Interviewer: The target is a bacterial VRR-NUC domain-containing protein, possibly just one domain of it: MRESGIQRNILKALNALPQTKAINLHGSAYMEAGTPDLLCVSKGRVYFLEVKRPGHKATSIQQHVQRAWRDAGARVAVVTSASEALQVVSQSYPDSNEG

The starting antibody Fv, numbered sequentially along VH and along VL, is: VH: EVQLVESGGGLVQPGGSLRLSCAASGFTISYYEMHWVRQAPGKGLEWVASIDLSYGDTYYADSVKGRFTISADTSKNTAYLQMNSLRAEDTAVYYCARDGDKTGSEFEEGMAYWGQGTLVTVSS VL: DIQMTQSPSSLSASVGDRVTITCRASQSIDDDLAWYQQKPGKAPKLLIYSADTLQSGVPSRFSGSRSGTDFTLTISSLQPEDFATYYCQQYYDDPYTFGQGTKVEIK

Computed backbone of the complex, before any changes:
Amino acid sequence: MRESGIQRNILKALNALPQTKAINLHGSAYMEAGTPDLLCVSKGRVYFLEVKRPGHKATSIQQHVQRAWRDAGARVAVVTSASEALQVVSQSYPDSNEG
Amino acid sequence: EVQLVESGGGLVQPGGSLRLSCAASGFTISYYEMHWVRQAPGKGLEWVASIDLSYGDTYYADSVKGRFTISADTSKNTAYLQMNSLRAEDTAVYYCARDGDKTGSEFEEGMAYWGQGTLVTVSS
Amino acid sequence: DIQMTQSPSSLSASVGDRVTITCRASQSIDDDLAWYQQKPGKAPKLLIYSADTLQSGVPSRFSGSRSGTDFTLTISSLQPEDFATYYCQQYYDDPYTFGQGTKVEIK
């Protein structure tokens, strides 16, 4: 399966979740280099997901950008499947009660 | 407006070579998957090759692997199909196509935009 | 390779008829199926992607559905401009493959 196919499957799975919205940032001319492929907001938490085929790693530029987003408070993960993406979003499910 | 214009088709002898061009306008090819699809006279559609410049991958049908090369020149916003060792069965109209817009929440799939086609005839 | 088998290979129908074309995949392809319309001398036109999602600008009389590995294109009320050949295509895995086509003729 092409990486674009994995990305499509992830978007479908995430957008089927309650209180969740995911969009594809990949291939946008306006994005900073190294920006993760997907942005997802689920129940008030911000996730960036980098999509890779199994056995592939984020580049050094991608890792640098990912760190900056983590330092700002976003959750960032590298995923290779819809299953992995769902686990990241579900297990990171916030129980925040800020007023 | 998205437009794709193929060129470079013609008559060629078996064993010969041809290079097809697909000039794109209204979008930047480096952000999309581009495809070549062919149709032999009176026959159905056959996928030939794809290039995804944003992921950096190329894909080929087994029938053309080793003989055809898909490429692009982003400075000219143009995709190419280099066809070597041509055979009679390569005779077809060759279409260039682009995938739908995959940016955002409405991941548009399928070959949404097509050129007019260019005829390649391989005959002795 | 994933084979796509269309049926029927051709059909004749009258304006206003409901027309159904089927496409069977040789293995599971999830919803990764597109339908195209092609008129003589013209490039194919995308009608439906993801099995059931209507492409922008396509009339609402066209619809798609899936049952397992069986996919269906339906034209709810055939119009004179719907005379064409219809192709399904899977994009689940390489190589991408098309069905052999279904020619729709209007009586």
């Amino acid at each position: 399966m092409r990486e674009s196919g994995i990305q499509r499957n992830i978007l479908k799975a995430l957008n089927a979740l309650p209180q969740t919205k995911a969009i594809n940032l990949h291939g946008s001319a306006y994005m900073e280099a190294g920006t993760p492929d997907l942005l997802c907001v689920s129940k008030g938490r911000v996730y960036f997901l980098e999509v890779k085929r199994p056995g592939h790693k984020a580049t050094s530029i991608q890792q640098h950008v990912q760190r900056a987003w983590r330092d700002a408070g976003a959750r960032v993960a590298v995923v290779t499947s819809a299953s992995e993406a769902l686990q990241v979003v579900s297990q990171s499910y916030p129980d925040s009660n800020e007023g | 407006e998205v437009q794709l214009v193929e060129s470079g088709g013609g008559l060629v002898q078996p064993g010969g070579s041809l290079r097809l061009s697909c000039a794109a306008s209204g979008f930047t090819i480096s952000y999309y998957e581009m495809h070549w699809v062919r149709q032999a006279p009176g026959k159905g559609l056959e996928w030939v090759a794809s290039i995804d410049l944003s992921y950096g991958d190329t894909y080929y049908a087994d029938s053309v692997k080793g003989r055809f090369t898909i490429s692009a020149d982003t400075s000219k916003n143009t995709a190419y199909l280099q066809m070597n060792s041509l055979r009679a069965e390569d005779t077809a109209v060759y279409y260039c196509a682009r995938d739908g817009d995959k940016t955002g929440s409405e991941f548009e799939e399928g070959m949404a935009y097509w050129g007019q086609g260019t005829l390649v005839t391989v005959s002795s | 390779d994933i084979q796509m088998t269309q049926s029927p290979s051709s059909l004749s129908a009258s304006v206003g008829d409901r027309v159904t074309i089927t496409c069977r995949a040789s293995q599971s392809i999830d919803d990764d199926l597109a339908w195209y319309q092609q008129k003589p001398g013209k490039a194919p036109k995308l009608l439906i992607y993801s099995a059931d999602t209507l492409q922008s600008g396509v009339p609402s009389r066209f619809s798609g559905s899936r049952s397992g590995t069986d996919f269906t294109l339906t034209i709810s009320s055939l119009q004179p401009e719907d005379f064409a050949t219809y192709y399904c295509q899977q994009y689940y895995d390489d190589p991408y493959t098309f069905g052999q086509g279904t020619k729709v003729e209007i009586k």

Where does it sit?

Designer: On the target's N-terminal Met1 and Arg2, the following helix with Arg8, a strand carrying Asn24, and the loop from His26 to Ala29. Every structure and outcome here comes from modelling, with no experiment behind it.

Interviewer: What happens with VL S50N and D94N?

Designer: The design comes out far behind in the prediction. VL Ser50 in CDR-L2 has no stable contact to lose, but Asp94 in CDR-L3 forms a salt bridge with target Arg2. Neutralizing it is a plausible cause, though the mutations come together and leave no reliable pose.

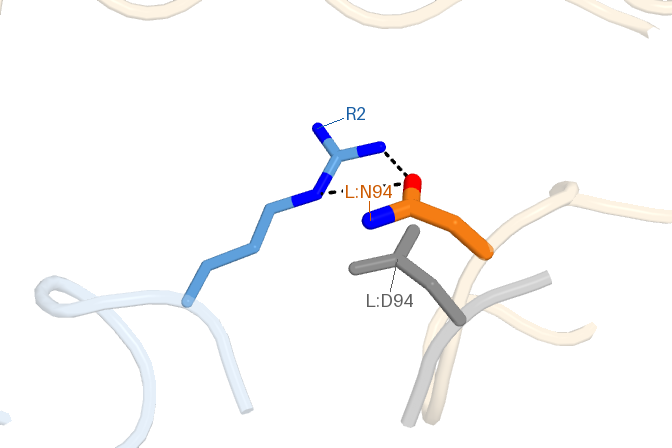
VL D94N beside target Arg2, with the old side chain gray, the new one orange and target residues blue. Throughout, dashed lines are the polar contacts of just the one model drawn; the text follows the consensus of the predictions, so the two can differ.

Interviewer: And VH E33F with K102R?

Designer: That also falls far behind, with no dependable pose. VH Glu33 in CDR-H1 pairs with target Arg2 and hydrogen-bonds to Ser4, while VH Lys102 in CDR-H3 has a backbone hydrogen bond to target Asn24. A bulky phenylalanine may not fit that polar spot, but either mutation could be responsible.

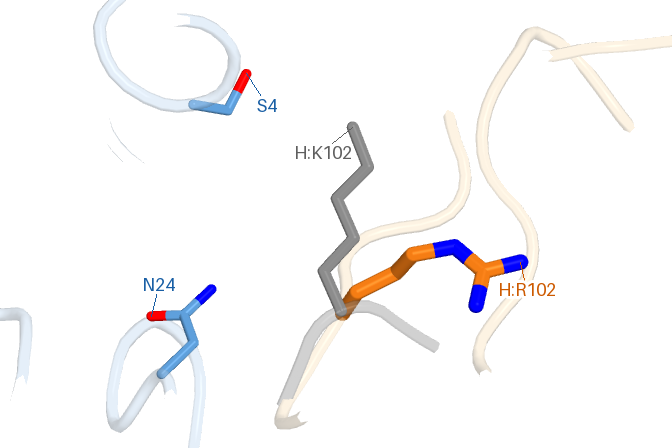
VH K102R with target Ser4 and Asn24.

Interviewer: What about VL D94I alone?

Designer: It trails the starting design by a wide margin. Isoleucine cannot form the salt bridge with target Arg2, and the model no longer places the antibody confidently. This single mutation suggests that the aspartate is an anchor.

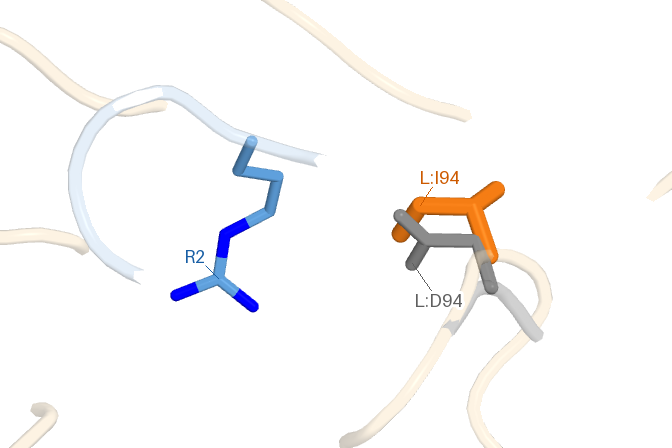
VL D94I next to target Arg2.

Interviewer: How does VH D57E with VL D94L fare?

Designer: Far behind again, and the pose is uncertain. VH Asp57 in CDR-H2 pairs with target Arg53 but lies near the like-charged Glu3. Glutamate keeps that charge, whereas leucine removes the one facing target Arg2, which probably suffices to explain the loss.

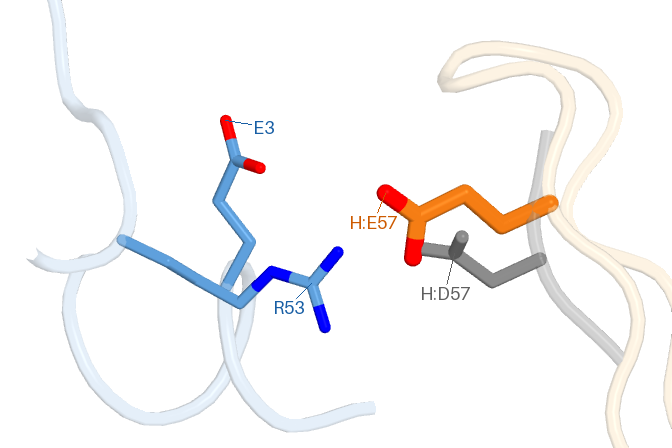
VH D57E with target Glu3 and Arg53.

Interviewer: And VH D57T with VL Y96L?

Designer: The prediction puts it about level with the start, still the current lead. VH Thr57 sheds both the Arg53 salt bridge and the repulsion from Glu3. In CDR-L3, Leu96 still rests against target Arg2 but lacks tyrosine's hydrogen bond. VH Glu33 and Ser50 also lose hydrogen bonds, while VL Tyr92 gains a backbone one to Arg2, so the changes may offset each other.

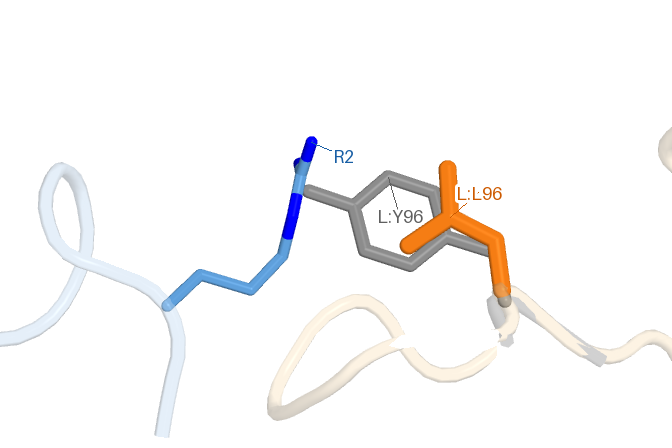
VL Y96L at target Arg2, with the old binder superimposed on the new pose.

Interviewer: What do VH Y59W and S105T do?

Designer: They leave the standing much the same. In CDR-H2, Trp59 lies against target Arg2 as the tyrosine does. In CDR-H3, Thr105 trades serine's hydrogen bond to target Lys21 for packing against Lys21 and Ile23.

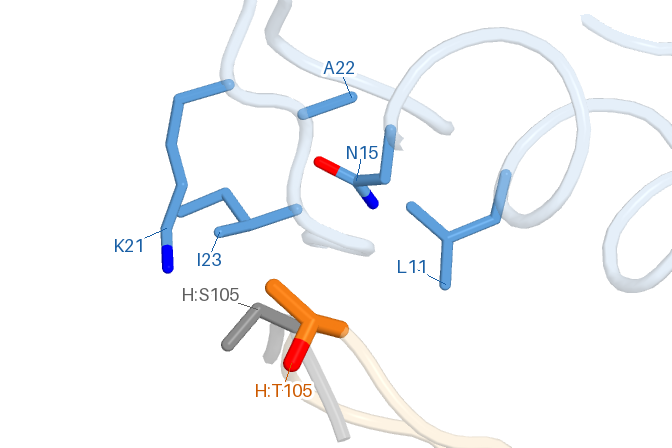
VH S105T with target Leu11, Asn15, Lys21, Ala22 and Ile23.

Interviewer: And VL Y96F by itself?

Designer: It comes out about even. The ring keeps its contact with target Arg2, so the hydroxyl and its hydrogen bond look dispensable.

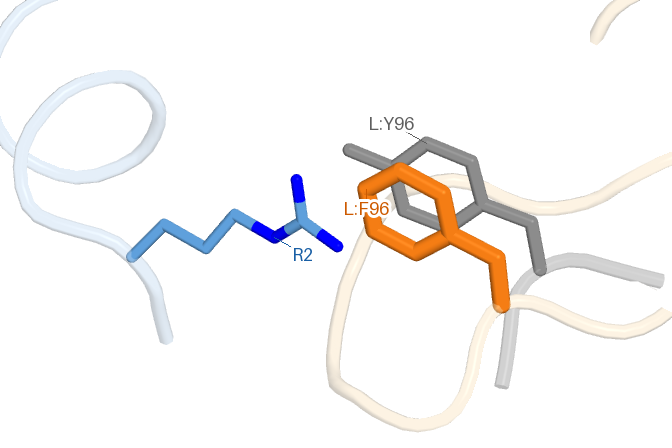
VL Y96F against target Arg2.

Interviewer: What about VH G104T?

Designer: There is no real change. The glycine in CDR-H3 makes a backbone-to-backbone hydrogen bond with target Asn24, while threonine loses it and only grazes Leu11. That bond seems not to be essential by itself.

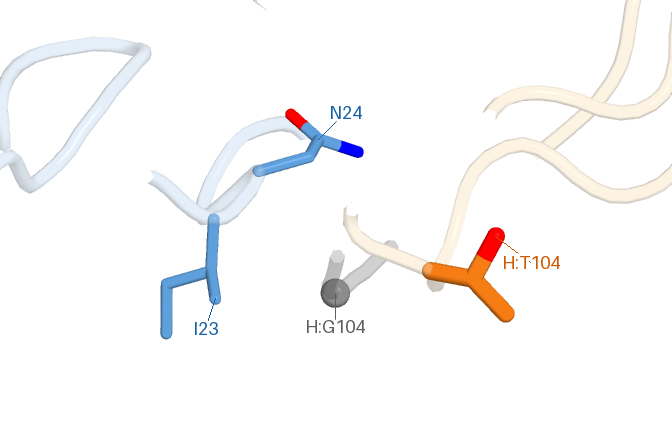
VH G104T near target Ile23 and Asn24.

Interviewer: How about VH Y31V with Y59P?

Designer: This design comes out behind, without a trustworthy pose. VH Tyr31 in CDR-H1 covers target Gly27 and Ala29, and VH Tyr59 covers Arg2. Both rings go, and proline may distort the backbone too, so I can't separate the causes.

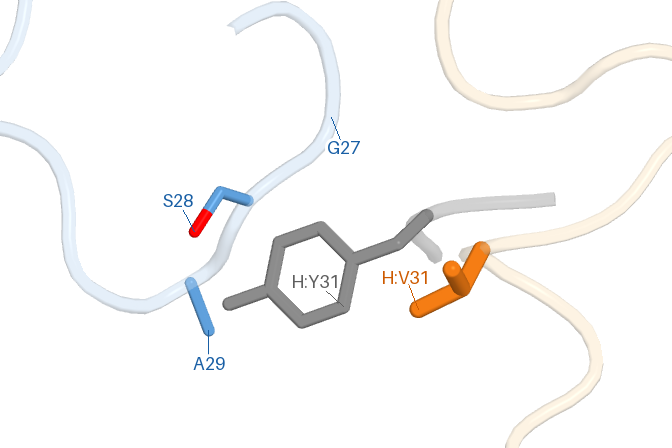
VH Y31V with target Gly27, Ser28 and Ala29.

Interviewer: And VH T103P with VL D94S?

Designer: It lands far behind, with no convincing placement. VH Thr103 in CDR-H3 only brushes target Asn24, His26 and Ser28. Proline's effect is unclear, because serine also removes the charge at VL 94, and every design lacking that aspartate drops heavily.

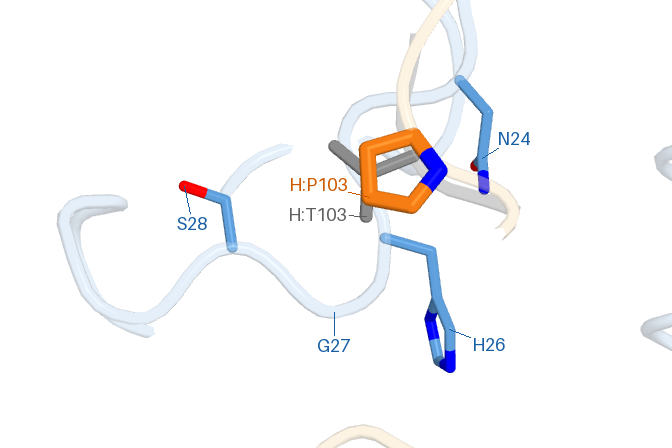
VH T103P with target Asn24, His26, Gly27 and Ser28.

Interviewer: What does VL D32F give?

Designer: It comes out ahead in the prediction and becomes the current lead. VL Asp32 in CDR-L1 forms a salt bridge with target Arg8, whereas phenylalanine spreads across Met1, Gly5, Arg8 and Asn9. Neighbouring VL Asp31 takes over the salt bridge. Glycine leaves room on a helix face, so the ring probably fills that space while the charge pairing survives.

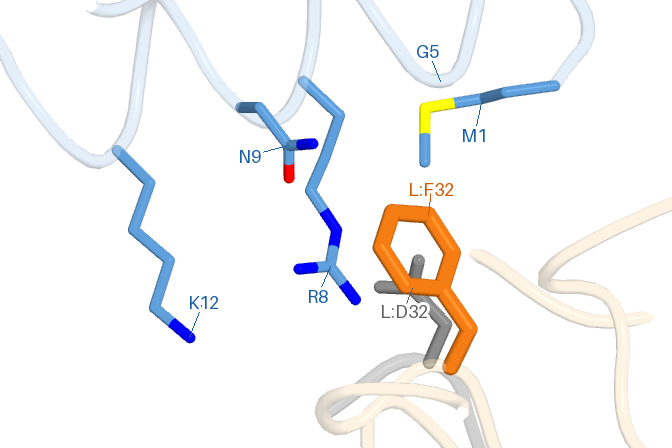
VL D32F with target Met1, Gly5, Arg8, Asn9 and Lys12.

Interviewer: And VL F32Y on that lead?

Designer: Tyrosine falls behind phenylalanine. It touches the same target residues and adds hydrogen bonds to Asn9 and the Gly5 backbone, so the contacts don't explain the loss. Perhaps burying the hydroxyl costs more than those bonds return.

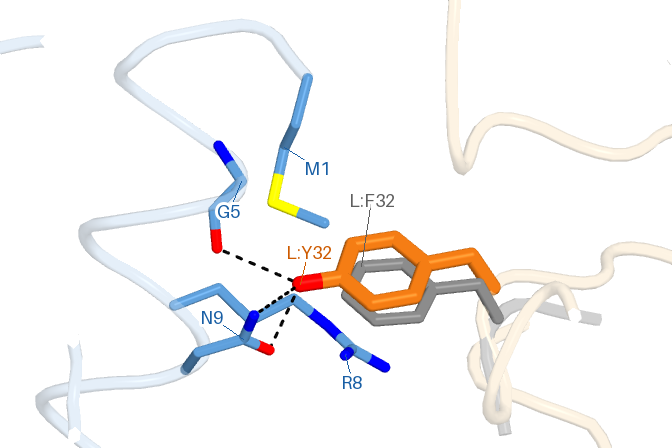
VL F32Y with target Met1, Gly5, Arg8 and Asn9.

Interviewer: Keeping VL Phe32, what about VH Y31Q?

Designer: It finishes roughly level. Glutamine only skims target Gly27 and Ala29, so the tyrosine's packing there appears to matter little. That casts some suspicion on proline in the Y31V and Y59P pair, although valine alone is untested.

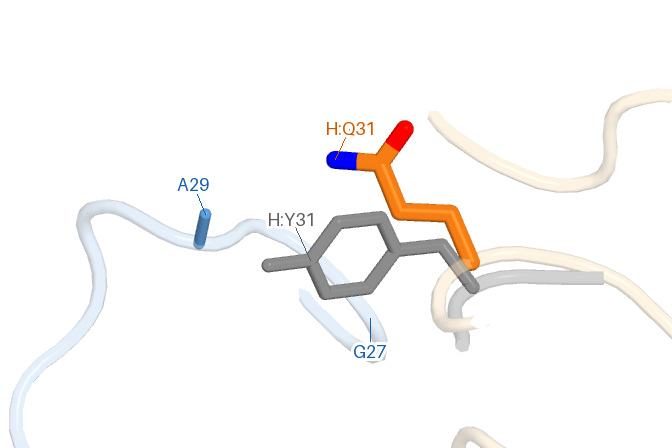
VH Y31Q near target Gly27 and Ala29.

Interviewer: And VH K102S with VL D93E?

Designer: Neither ahead nor behind. VH Ser102 keeps the bond to target Asn24, as a backbone contact can. VL Glu93 in CDR-L3 loses aspartate's hydrogen bond to the target Met1 backbone, while VH Thr103 gains one to the His26 backbone.

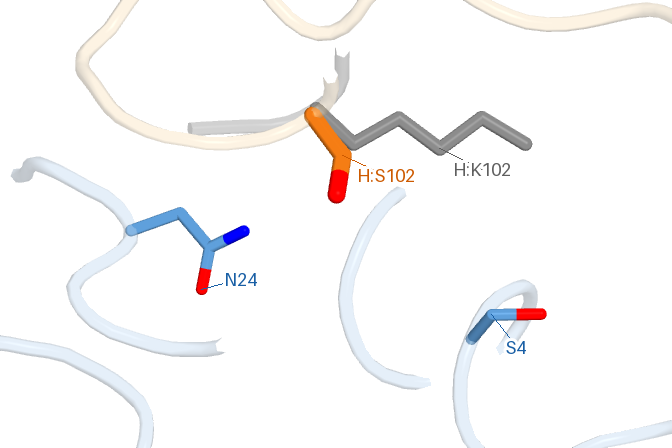
VH K102S with target Ser4 and Asn24.

Interviewer: What happens with VH E33D?

Designer: It about matches the current lead. The shorter acid hardly reaches target Arg2, losing the salt bridge and the hydrogen bond to Ser4. So if E33F contributes to its design's large drop, bulk or lost polarity is a likelier reason than those particular bonds.

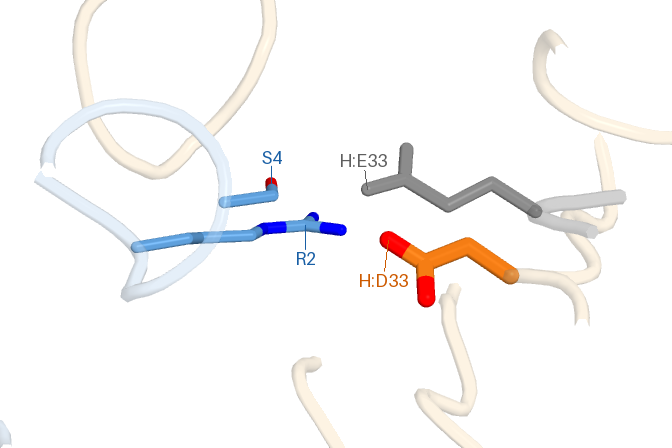
VH E33D with target Arg2 and Ser4.

Interviewer: How does VH K102H with T103S do?

Designer: The pair moves ahead, and this becomes the current lead. VH His102 keeps the backbone bond to target Asn24, and Ser103 stays in light contact with Asn24 and His26, brushing Gly27 instead of Ser28. VH Phe107 shifts its packing from target Asn24 to Ser4. CDR-H3 may settle better, but these small changes don't clearly explain the gain, and neither mutation can take the credit alone.

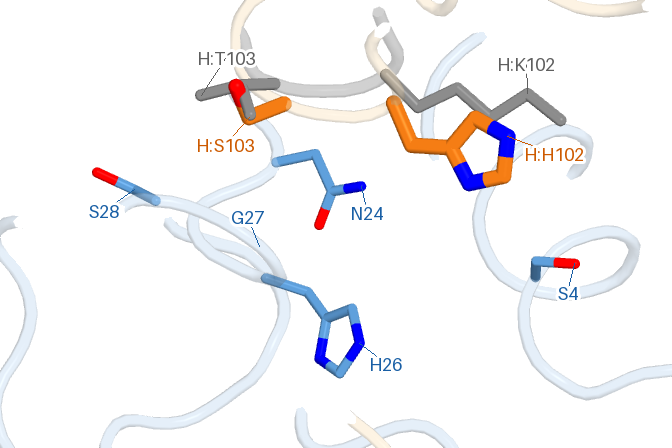
VH T103S and K102H with target Ser4, Asn24, His26, Gly27 and Ser28.

Interviewer: From there, what about VH Y55S?

Designer: The prediction hardly moves. VH Tyr55 in CDR-H2 lies against target Glu3, Gln7 and His26 and hydrogen-bonds to Gln7 and Asp37, while serine makes no lasting contact. The contacts don't explain why losing so much costs so little.

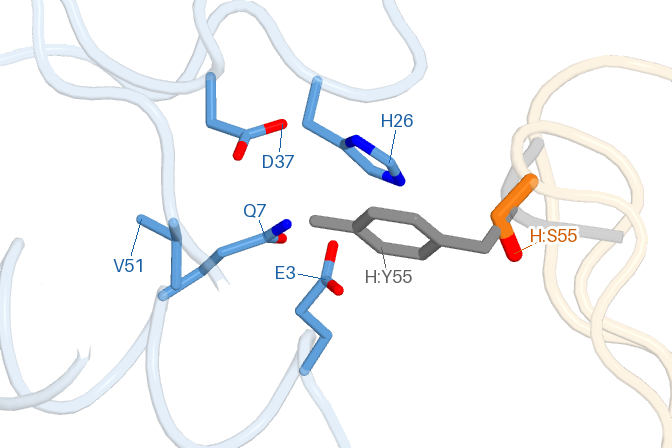
VH Y55S with target Glu3, Gln7, His26, Asp37 and Val51.

Interviewer: And VH S50T with G104E?

Designer: That design comes out far behind. VH Thr50 in CDR-H2 keeps serine's hydrogen bond to target Arg2 and adds packing. VH Glu104 leans on target Ile23, the backbone bonds from VH 104 and 102 to Asn24 both disappear, and VH Tyr55 and Phe107 lose packing against Gln7. Since threonine at 104 is tolerated, the longer, charged glutamate may displace the loop, though S50T could contribute.

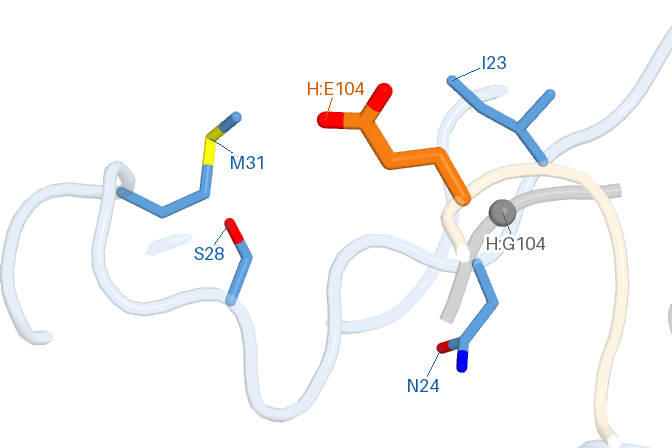
VH G104E with target Ile23, Asn24, Ser28 and Met31.

Interviewer: Which design is best overall?

Designer: The one carrying VL D32F with VH K102H and T103S. It comes out far ahead of the start in the prediction, with a moderately confident interface: VH: EVQLVESGGGLVQPGGSLRLSCAASGFTISYYEMHWVRQAPGKGLEWVASIDLSYGDTYYADSVKGRFTISADTSKNTAYLQMNSLRAEDTAVYYCARDGDHSGSEFEEGMAYWGQGTLVTVSS VL: DIQMTQSPSSLSASVGDRVTITCRASQSIDDFLAWYQQKPGKAPKLLIYSADTLQSGVPSRFSGSRSGTDFTLTISSLQPEDFATYYCQQYYDDPYTFGQGTKVEIK

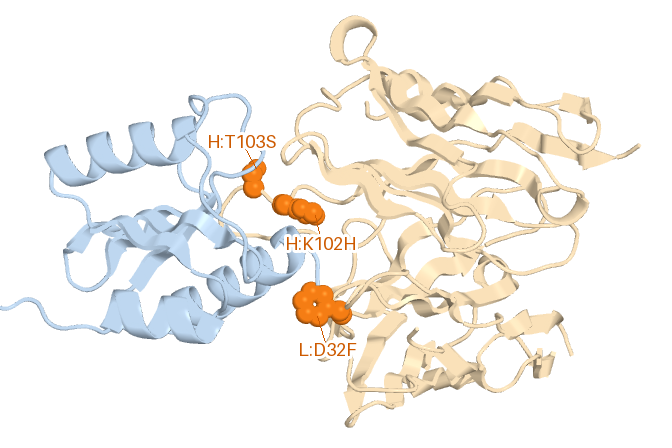
The final complex, with the target pale blue, the binder pale orange and side chains that differ from the start as orange spheres.

Interviewer: So what does this target want from a binder?

Designer: The predictions favor aspartate at VL 94 facing target Arg2, and phenylalanine at VL 32 over Met1, Gly5, Arg8 and Asn9. VL Asp31 and VH Glu109 supply acids for Arg8, and VH Phe107 covers the helix, though none of these three is tested by mutation. In CDR-H3, His102 and Ser103 are favored together, with the backbone lying against target Asn24.

VH 31, VH 55 and VL 96 tolerate some smaller side chains. The predictions argue against uncharged residues at VL 94 and tyrosine in place of VL Phe32. Less certainly, because they appear only in pairs, they also disfavor a bulky ring at VH 33, proline at VH 59 and glutamate at VH 104.